Antibody Fv design against tobacco glutathione S-transferase APIC

The binder covered a mostly helical surface on the C-terminal domain of glutathione S-transferase APIC from Nicotiana tabacum. Stretches from the early, middle and final parts of the domain met there, presenting aromatic and aliphatic side chains alongside glutamates and other polar residues. All structures and binding outcomes described here were computational estimates, and none was measured.

Target sequence: DPKKMPIMSVWMEVEGQKFEPHASKLTWELGIKPIIGMTTDDDAVKESEVQLSKVLDIYETRLAESKYLGGDSFTLVDLHHIPNIYYLMSTKVKEVFDSRPRVSAWCADILARPAWVKGLEKLQK

Starting Fv: VH: EVQLVESGGGLVQPGRSLRLSCTASGFDSSFLPSDWVRQAPGKGLEWVAEIKFELYGYHTEYAESVKGRFTISRDDSKSIVYLQMNSLRTEDTALYYCTRRFRSGPGFRHVPDYEVWGKGTTVTVSS VL: DIQMTQSPSSVSASVGDRVTITCRASQSISDDLNWYQQKPGKAPKLLIYKASNLQSGVPSRFSGSGSGTDFTLTISSLQPEDFASYFCQQDYSDVLTFGGGTKVEME

Modelled complex:
Amino acid sequence: DPKKMPIMSVWMEVEGQKFEPHASKLTWELGIKPIIGMTTDDDAVKESEVQLSKVLDIYETRLAESKYLGGDSFTLVDLHHIPNIYYLMSTKVKEVFDSRPRVSAWCADILARPAWVKGLEKLQK
Amino acid sequence: EVQLVESGGGLVQPGRSLRLSCTASGFDSSFLPSDWVRQAPGKGLEWVAEIKFELYGYHTEYAESVKGRFTISRDDSKSIVYLQMNSLRTEDTALYYCTRRFRSGPGFRHVPDYEVWGKGTTVTVSS
Amino acid sequence: DIQMTQSPSSVSASVGDRVTITCRASQSISDDLNWYQQKPGKAPKLLIYKASNLQSGVPSRFSGSGSGTDFTLTISSLQPEDFASYFCQQDYSDVLTFGGGTKVEME
């Protein structure tokens, strides 16, 4: 759908430049470091939480107008968020997602999808 | 303290089976992929197998040299990864290391790589 | 499988020397190339990931470069603890492969 390509490109760029850098730092500091016995950098967490919150405010507004970030159906845009959200939902940052009702529902929706396993393997490599 | 301990190595005759175990402690290994890497005496490193974790459907991959003979598996409740080695050959003789690895990638572009290795367990396949 | 050709197989060098090790992939692997150090009797240690990123705790005298098929590990000023074997390893494919190794030994 030619109309969907520009919208998807916009939200892929938002994911790559705004969501992923802050979500990945939180995943590292809160999701991975404790798993592997390393000490969390609390200052990095504070900064990244602030930035992630700003991104999720934008997502909350977008999800009032669209079922998924890229439109009415699940796309690669949504898929790109799953690895970080998966780890972050087991950390204190879960509240940052869950305090935004549409973001919270979107997270639950995309995490419940049975087909994402193959797509996630491509993202991790 | 983060630690991986391999066990189950030994001397076996060709055609027999052996099961290696890799026990993790000091961290929650259920959220990391695990690999087996072997090194024959005086030789280089050879990757053997990998198992992912729950997020990735526990997907497995094998080196061609062991495919069909070796099976990697995990029991996250015990923090153990296994390597079942069937139809052993003399060329399987090696020191077997286990690892836990996290790799950055397209979905984790800003997460650094992490690896921890065990000290290895020796498998000798000899008549 | 992606074959990794590593050269040289050995290097005789003195403390303070610059040592360069190369690794060539049989197909493009983007920047998905790791370098490992292994000392006798020890497990391998990750030095560099994604071709050029230094692992935490690795001295800055180690550096990596390259992308595609040709990769280089450089030790800018060899120290006594750097006498070891070095391996490249690609993780572009789901089937991982190592180079044959380079032994760096005292002249």
């Amino acid at each position: 759908d030619p109309k969907k390509m520009p919208i998807m490109s916009v939200w892929m760029e938002v994911e790559g430049q705004k969501f992923e850098p802050h979500a990945s730092k939180l995943t590292w500091e809160l999701g991975i470091k404790p798993i592997i016995g390393m000490t969390t950098d609390d200052d990095a967490v504070k900064e990244s939480e602030v930035q992630l919150s700003k991104v999720l405010d934008i997502y909350e507004t977008r999800l009032a107008e669209s079922k998924y970030l890229g439109g009415d159906s699940f796309t690669l845009v949504d898929l790109h968020h799953i690895p970080n959200i998966y780890y972050l939902m087991s950390t204190k940052v879960k509240e940052v997602f869950d305090s935004r009702p549409r973001v919270s529902a979107w997270c639950a929706d995309i995490l419940a999808r049975p087909a994402w396993v193959k797509g996630l393997e491509k993202l991790q490599k | 303290e983060v630690q991986l301990v391999e066990s189950g190595g030994g001397l076996v005759q060709p055609g027999r089976s052996l099961r290696l175990s890799c026990t993790a402690s000091g961290f929650d290994s259920s959220f990391l992929p695990s690999d087996w890497v072997r090194q024959a005496p005086g030789k280089g490193l050879e990757w053997v197998a990998e198992i992912k974790f729950e997020l990735y459907g526990y997907h497995t991959e094998y080196a061609e040299s062991v495919k069909g003979r070796f099976t990697i598996s995990r029991d996250d409740s015990k923090s153990i990864v296994y390597l079942q080695m069937n139809s052993l050959r003399t060329e399987d003789t090696a020191l077997y290391y286990c690892t836990r690895r996290f790799r950055s990638g397209p979905g984790f572009r800003h997460v650094p790589d992490y690896e921890v290795w065990g000290k290895g367990t020796t498998v000798t396949v000899s008549s | 499988d992606i074959q990794m050709t590593q050269s040289p197989s050995s290097v005789s060098a003195s403390v303070g020397d610059r040592v360069t090790i190369t690794c060539r992939a049989s197909q493009s692997i983007s920047d998905d190339l790791n370098w490992y150090q292994q000392k006798p009797g020890k497990a391998p240690k990750l030095l560099i990931y994604k071709a050029s990123n230094l692992q935490s705790g690795v001295p800055s005298r180690f550096s990596g470069s390259g992308s595609g098929t040709d990769f280089t590990l450089t030790i800018s000023s060899l120290q006594p603890e750097d006498f070891a074997s070095y391996f490249c390893q690609q993780d572009y494919s789901d089937v991982l492969t190592f180079g044959g190794g380079t032994k760096v030994e005292m002249e």

Numbering runs sequentially along each chain rather than by an antibody scheme. Binder residues carry a VH or VL label, and all others belong to the target.

In the starting model, CDR-H1 lay against target Ile35, Ile36, Tyr86 and Tyr87, while CDR-H2 reached from Tyr86 to the helix bearing Leu120, Glu121 and Gln124. CDR-H3 spread over Trp28, Pro83, Asn84 and their neighbours, with VH Arg109 forming a salt bridge to Glu20. Each mutant was built from and compared with the best design so far, called the reference.

1. With threonine in place of VH Tyr56, predicted affinity moved downward. The CDR-H2 tyrosine had rested against Leu120, Glu121 and Gln124 and hydrogen-bonded to Gln124. Threonine was probably too short to cover that helix, although the mutant could not be placed reliably enough to confirm this. Tyrosine stayed.

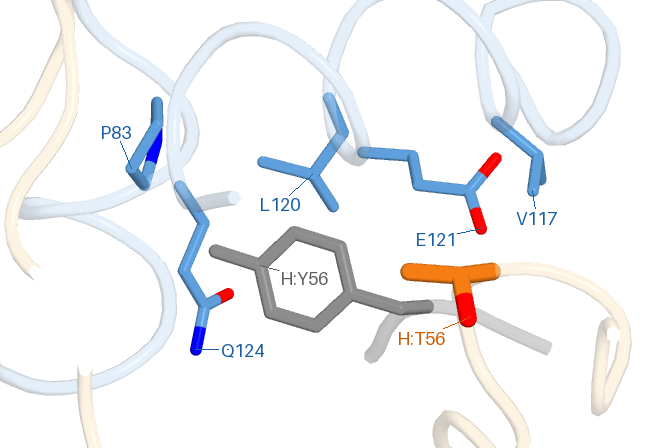
Threonine in place of VH Tyr56 near target Leu120, Glu121 and Gln124, with the old side chain gray, the new one orange and target residues blue. Only one of the repeated predictions is pictured each time, with dashes for its possible hydrogen bonds; the description keeps to bonds found in a majority of the models.

2. Serine in place of VH Asp28, when introduced into the reference, left predicted binding where it was. The CDR-H1 aspartate had touched Ile35 and shared a backbone-to-backbone hydrogen bond with it, whereas serine only grazed it. That contact apparently contributed little, and the substitution was not kept.

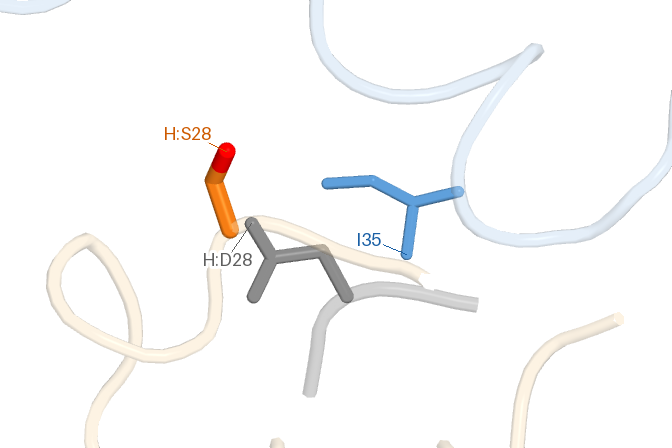
Serine in place of VH Asp28, beside target Ile35.

3. Tyrosine in place of VH Arg101 was expected to leave binding as it stood. Neither residue made lasting contact with the target from this CDR-H3 position, which may explain why exchanging a positive charge for an aromatic ring mattered so little. The reference was unchanged.

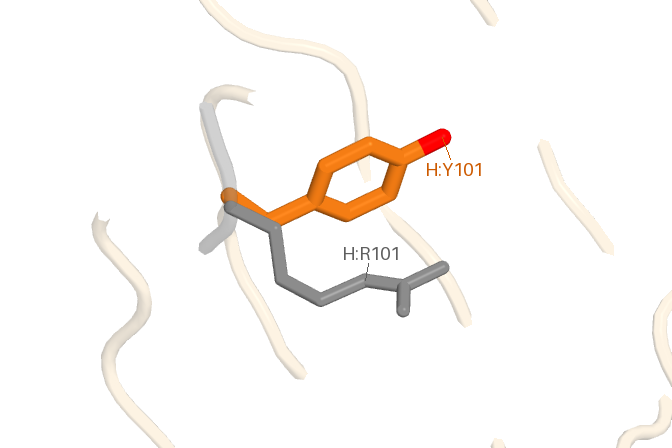
Tyrosine in place of VH Arg101, with no target residue near enough to draw.

4. Asparagine in place of VH Phe31, with histidine in place of VL Asp91, left the modelled hold on the target about as it was. In CDR-H1, asparagine gave up the ring's contact with Ile35 but stayed against Tyr86 and Tyr87, kept the backbone hydrogen bond to Tyr87 and added a hydrogen bond to Tyr86. The polar gain may have offset the lost packing. VL residue 91, in CDR-L3, only brushed Lys125 in either form. Neither substitution was carried forward.

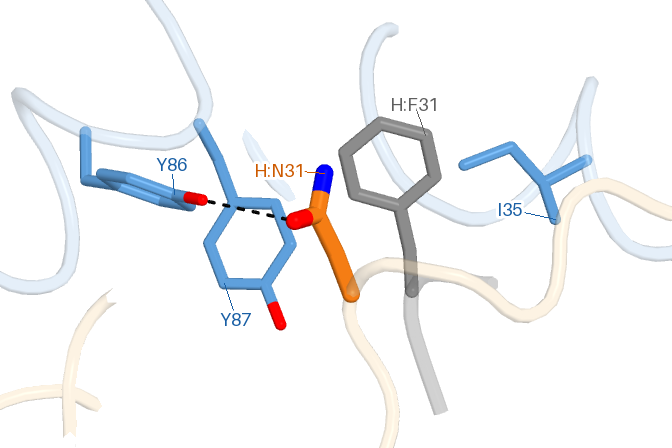
Asparagine in place of VH Phe31, with target Ile35, Tyr86 and Tyr87.

5. For asparagine in place of VH Tyr56, the affinity prediction was a decline from the reference. No dependable bound arrangement emerged, so the new contacts were unknown. As with threonine, a small polar side chain seemed a poor replacement for a ring spanning Leu120, Glu121 and Gln124, and the mutant was dropped.

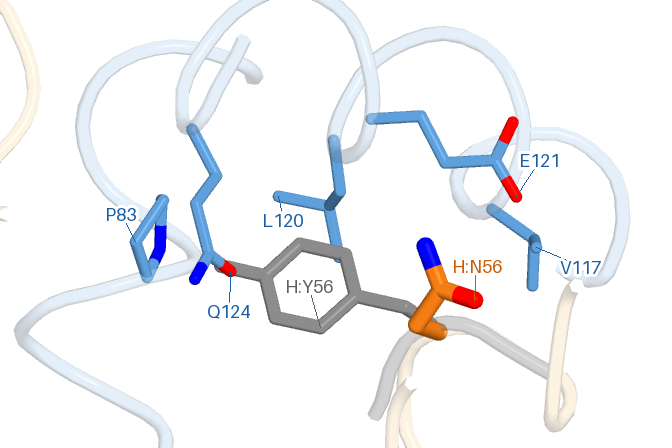
Asparagine in place of VH Tyr56, overlaid on the earlier pose near target Leu120, Glu121 and Gln124.

6. The mutant with histidine in place of VH Gly107 was assessed, and the computed verdict was beneficial. This CDR-H3 glycine had made backbone hydrogen bonds to Asn84 and Leu123. Histidine kept the former and settled against Pro83 and Leu123, plausibly filling space that glycine left empty. Elsewhere, VH Leu55 reached Pro83, VH His110 gained a backbone hydrogen bond to Ser24, and VL Asp94 met Lys125. VH Tyr56 lost its Glu121 contact and its hydrogen bond to Gln124. This mutant became the reference.

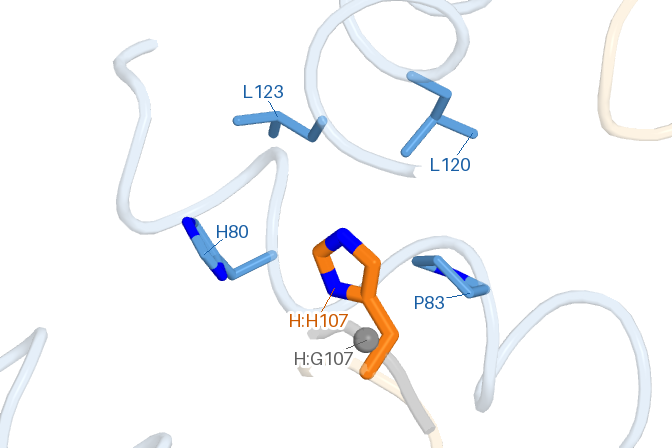
Histidine in place of VH Gly107, among target His80, Pro83, Leu120 and Leu123.

7. With aspartate in place of VH Phe27 and tyrosine in place of VH His59, predicted affinity fell sharply. In the reference, the CDR-H1 phenylalanine had leaned on Ile36 and the CDR-H2 histidine on Glu121. The mutant's placement was uncertain. A carboxylate beside isoleucine would be costly to bury, and tyrosine might have crowded Glu121, but the effects could not be separated. Both were discarded.

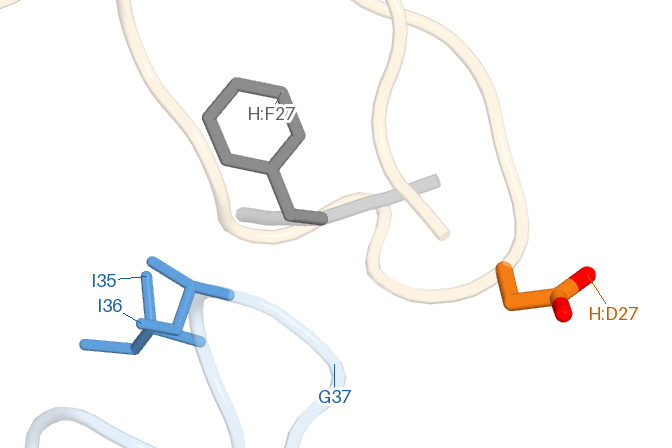
Aspartate in place of VH Phe27, overlaid on the earlier pose beside target Ile35, Ile36 and Gly37.

8. Lysine in place of VH Phe31 shifted predicted binding favorably. It preserved phenylalanine's contacts with Ile35, Tyr86 and Tyr87, including the backbone hydrogen bond to Tyr87, and added a hydrogen bond to Ser90. Its long hydrocarbon stem probably stood in for the ring while its amine reached a polar partner. VH Phe53 also gained contact with Tyr86, and VL Asp94 left Lys125. The lysine joined VH His107 in the reference.

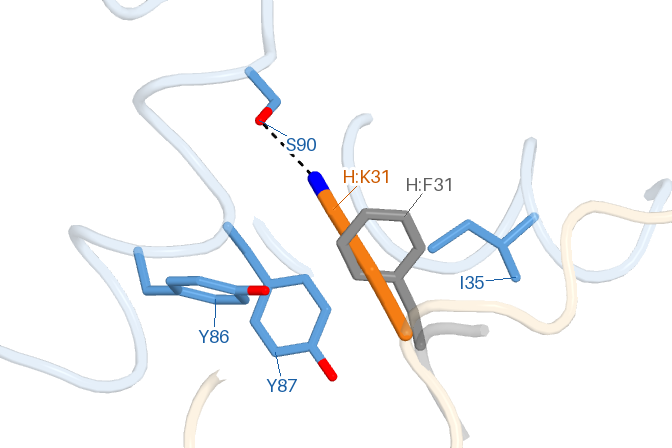
Lysine in place of VH Phe31, with target Ile35, Tyr86, Tyr87 and Ser90.

9. Asparagine in place of VH His59 was expected to make no appreciable difference to binding. It lay against Glu121 as histidine had and also hydrogen-bonded to it. Such a bond competes with water and may bring little net gain. Histidine was retained.

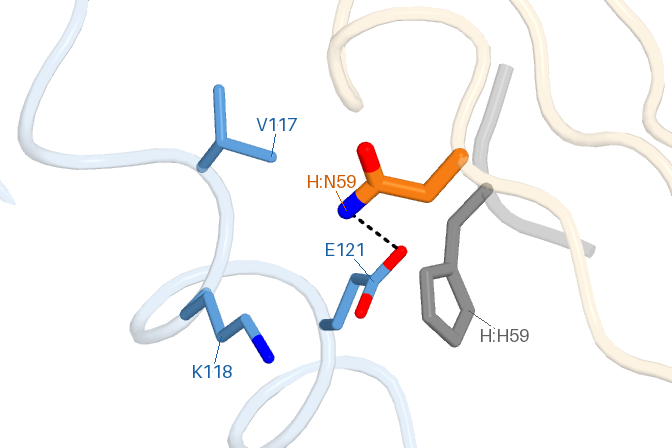
Asparagine in place of VH His59, near target Val117, Lys118 and Glu121.

10. Methionine in place of VH Phe108 left the predicted grip much like that of the reference. This CDR-H3 position kept Pro83, Asn84 and Tyr87 but lost Thr27, which VH Val111 picked up. VH His110 also gained packing and a backbone hydrogen bond with Glu20. A long, flexible nonpolar side chain seemed an adequate replacement for the ring, but it was not adopted.

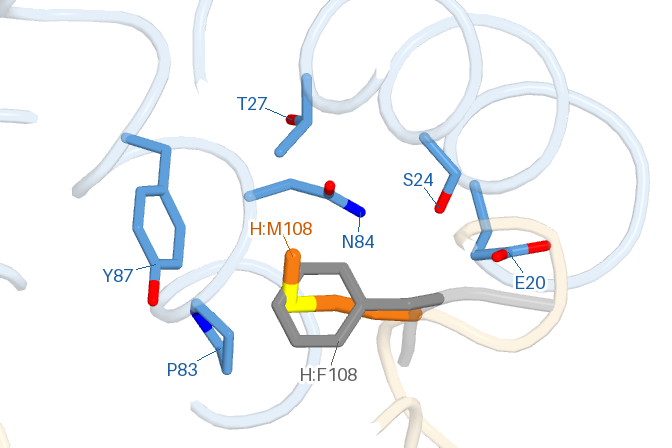
Methionine in place of VH Phe108, among target Thr27, Pro83, Asn84 and Tyr87.

11. For methionine in place of VH Phe102 together with valine in place of VH Phe108, computed affinity declined. Within CDR-H3, methionine kept Ile32 but lost Tyr87, while valine touched Ile32 and Tyr87 and no longer reached Thr27, Pro83 or Asn84. The hydrogen bonds from the VH Lys31 backbone to Tyr87 and from VH Glu54 to Tyr86 disappeared, as did the contact of VH Leu55 with Pro83. Removing both rings probably left the centre underpacked, though neither substitution could be blamed alone. Both phenylalanines stayed.

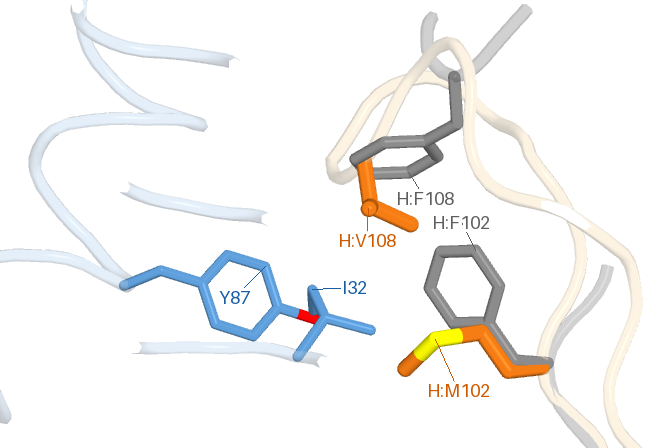
Valine in place of VH Phe108 and methionine in place of VH Phe102 near target Ile32 and Tyr87, with the old binder overlaid on the new pose.

12. The mutant with histidine in place of VH Tyr56 and alanine in place of VH His59 was computed to be detrimental to binding. The new histidine hydrogen-bonded to the backbone of Glu121 and Gln124 instead of covering them and Leu120, and alanine lost hold of Glu121. The binder shifted, bringing VH Phe53 onto Gln124 and VH Phe102 onto Ile36 and Gln124, while VH Lys31 left Tyr86 and Tyr87. The new contacts apparently did not repay the lost packing, and the pair was rejected.

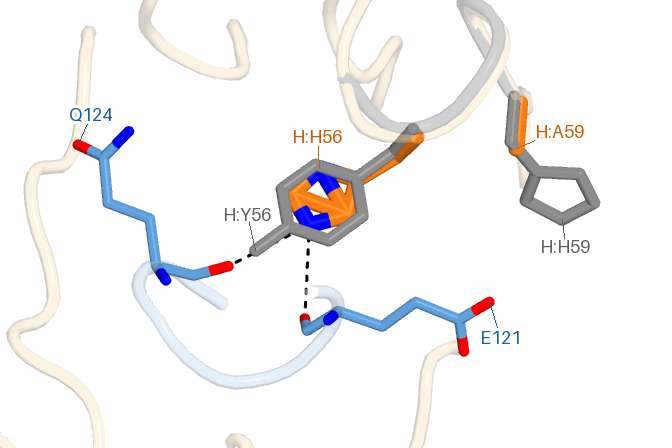
Histidine in place of VH Tyr56 and alanine in place of VH His59 near target Glu121 and Gln124, with the old binder overlaid on the new pose.

13. With leucine in place of VH Tyr56, modelled affinity moved downward. Leucine retained Glu121 but lost Leu120 and Gln124. The binder shifted again: VH Phe53 and VH Phe102 met Gln124, VH Val2 met Gly37, and VH Lys31 came away from Tyr86 and Tyr87. Hydrophobic character alone therefore seemed insufficient without the reach and broad face of tyrosine, which was kept.

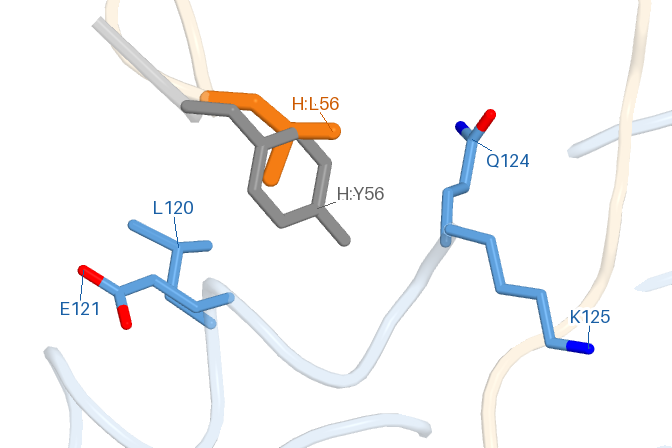
Leucine in place of VH Tyr56 near target Leu120, Glu121 and Gln124, with the old binder overlaid on the new pose.

14. Tyrosine in place of VH Phe27, with isoleucine in place of VH Phe53, left the predicted hold tighter. VH Phe27 had by then rested only on Ile35, whereas tyrosine extended across Pro34, Ile35 and Gly37. In CDR-H2, isoleucine merely skimmed Tyr86 and Tyr87, where phenylalanine had packed. The wider coverage by tyrosine was a plausible cause, but neither substitution was tested alone. Both entered the reference.

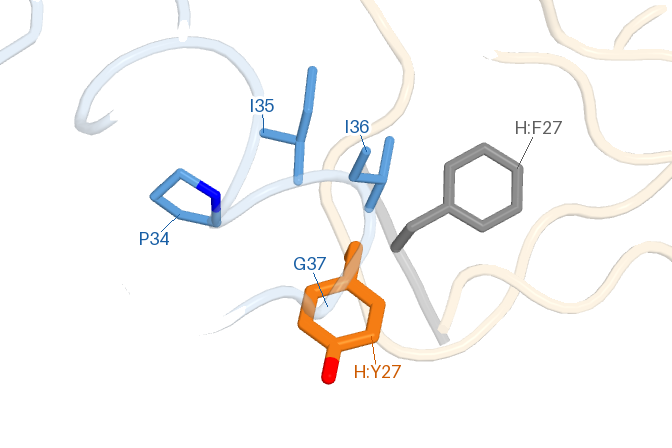
Tyrosine in place of VH Phe27, beside target Pro34, Ile35, Ile36 and Gly37.

15. Lysine in place of VH Pro106, when put into the reference, left computed binding essentially where it was. This CDR-H3 position exchanged contact with Lys125 for contact with His80. Meanwhile VH Lys52 lost Gln124, VH Leu55 lost Trp116 and VH Val111 lost Ser24. The contacts did not explain why those losses cost so little. Proline remained.

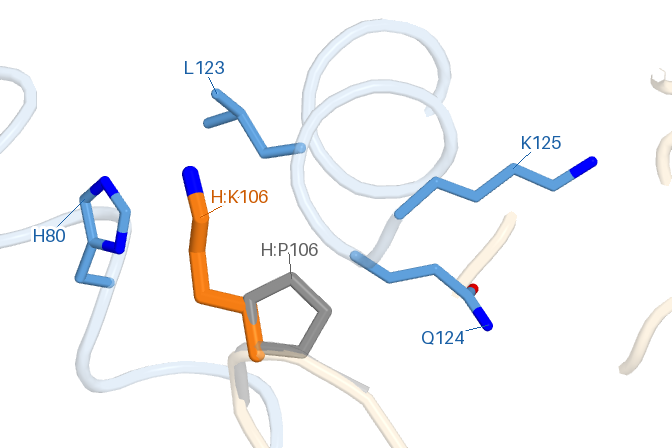
Lysine in place of VH Pro106, near target His80, Leu123, Gln124 and Lys125.

16. Valine in place of VH Pro112 left the modelled hold looser. Valine kept proline's contact with Trp28 and added Ile36, but VH Lys52 parted from Gln124 and VH Val111 from Ser24. Proline's constrained backbone may have held CDR-H3 in a shape worth more than the extra local packing. The substitution was not kept.

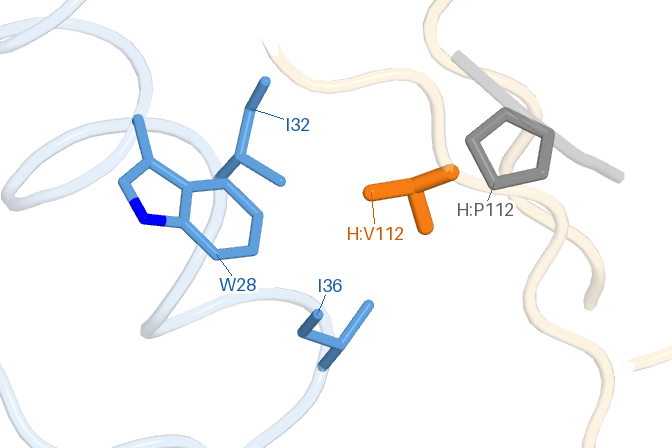
Valine in place of VH Pro112 near target Trp28, Ile32 and Ile36, with the old binder overlaid on the new pose.

The best design overall was mutant 14, carrying VH Tyr27, VH Lys31, VH Ile53 and VH His107 with an unchanged VL. Its predicted binding was far better than that of the starting Fv, although confidence in the modelled interface was only moderate.

Final Fv: VH: EVQLVESGGGLVQPGRSLRLSCTASGYDSSKLPSDWVRQAPGKGLEWVAEIKIELYGYHTEYAESVKGRFTISRDDSKSIVYLQMNSLRTEDTALYYCTRRFRSGPHFRHVPDYEVWGKGTTVTVSS VL: DIQMTQSPSSVSASVGDRVTITCRASQSISDDLNWYQQKPGKAPKLLIYKASNLQSGVPSRFSGSGSGTDFTLTISSLQPEDFASYFCQQDYSDVLTFGGGTKVEME

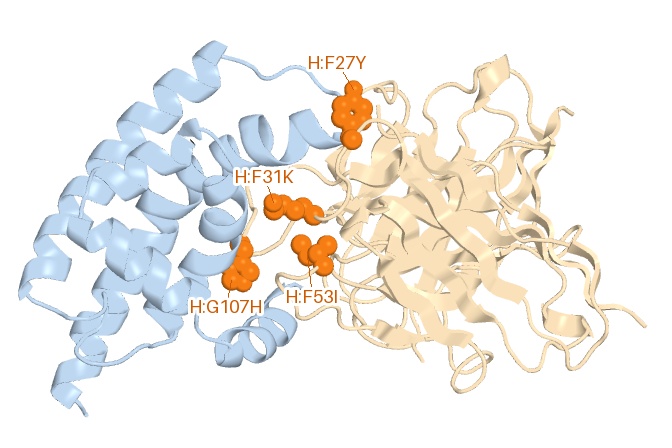
The final complex, with the target pale blue, the binder pale orange and side chains that differ from the start as orange spheres.

The predictions favored a binder that covered this surface with its VH loops. In CDR-H3 they preferred histidine to glycine at VH 107, against His80, Pro83 and Leu123, along with bulky nonpolar side chains at VH 102 and VH 108 around Tyr87, and proline at VH 112 beside Trp28. In CDR-H1 they favored a long side chain with a polar tip at VH 31, able to lie along Tyr86 and Tyr87 and reach Ser90. Tyrosine at VH 27 was favored over the Ile35 patch, though only tested alongside isoleucine at VH 53. In CDR-H2, tyrosine at VH 56 outperformed every replacement tried. The VH Arg109 salt bridge to Glu20 and the nonpolar packing of VH Leu55 appeared in both the starting and final models, but their worth went untested.

The predictions argued against smaller side chains at VH 56, removing the rings at VH 102 and VH 108 together, trading the VH 112 proline for valine, and especially pairing aspartate at VH 27 with tyrosine at VH 59. An added hydrogen bond did not reliably help, and the favored designs all kept their packing against both the Tyr86 and Tyr87 patch and the Leu120 helix.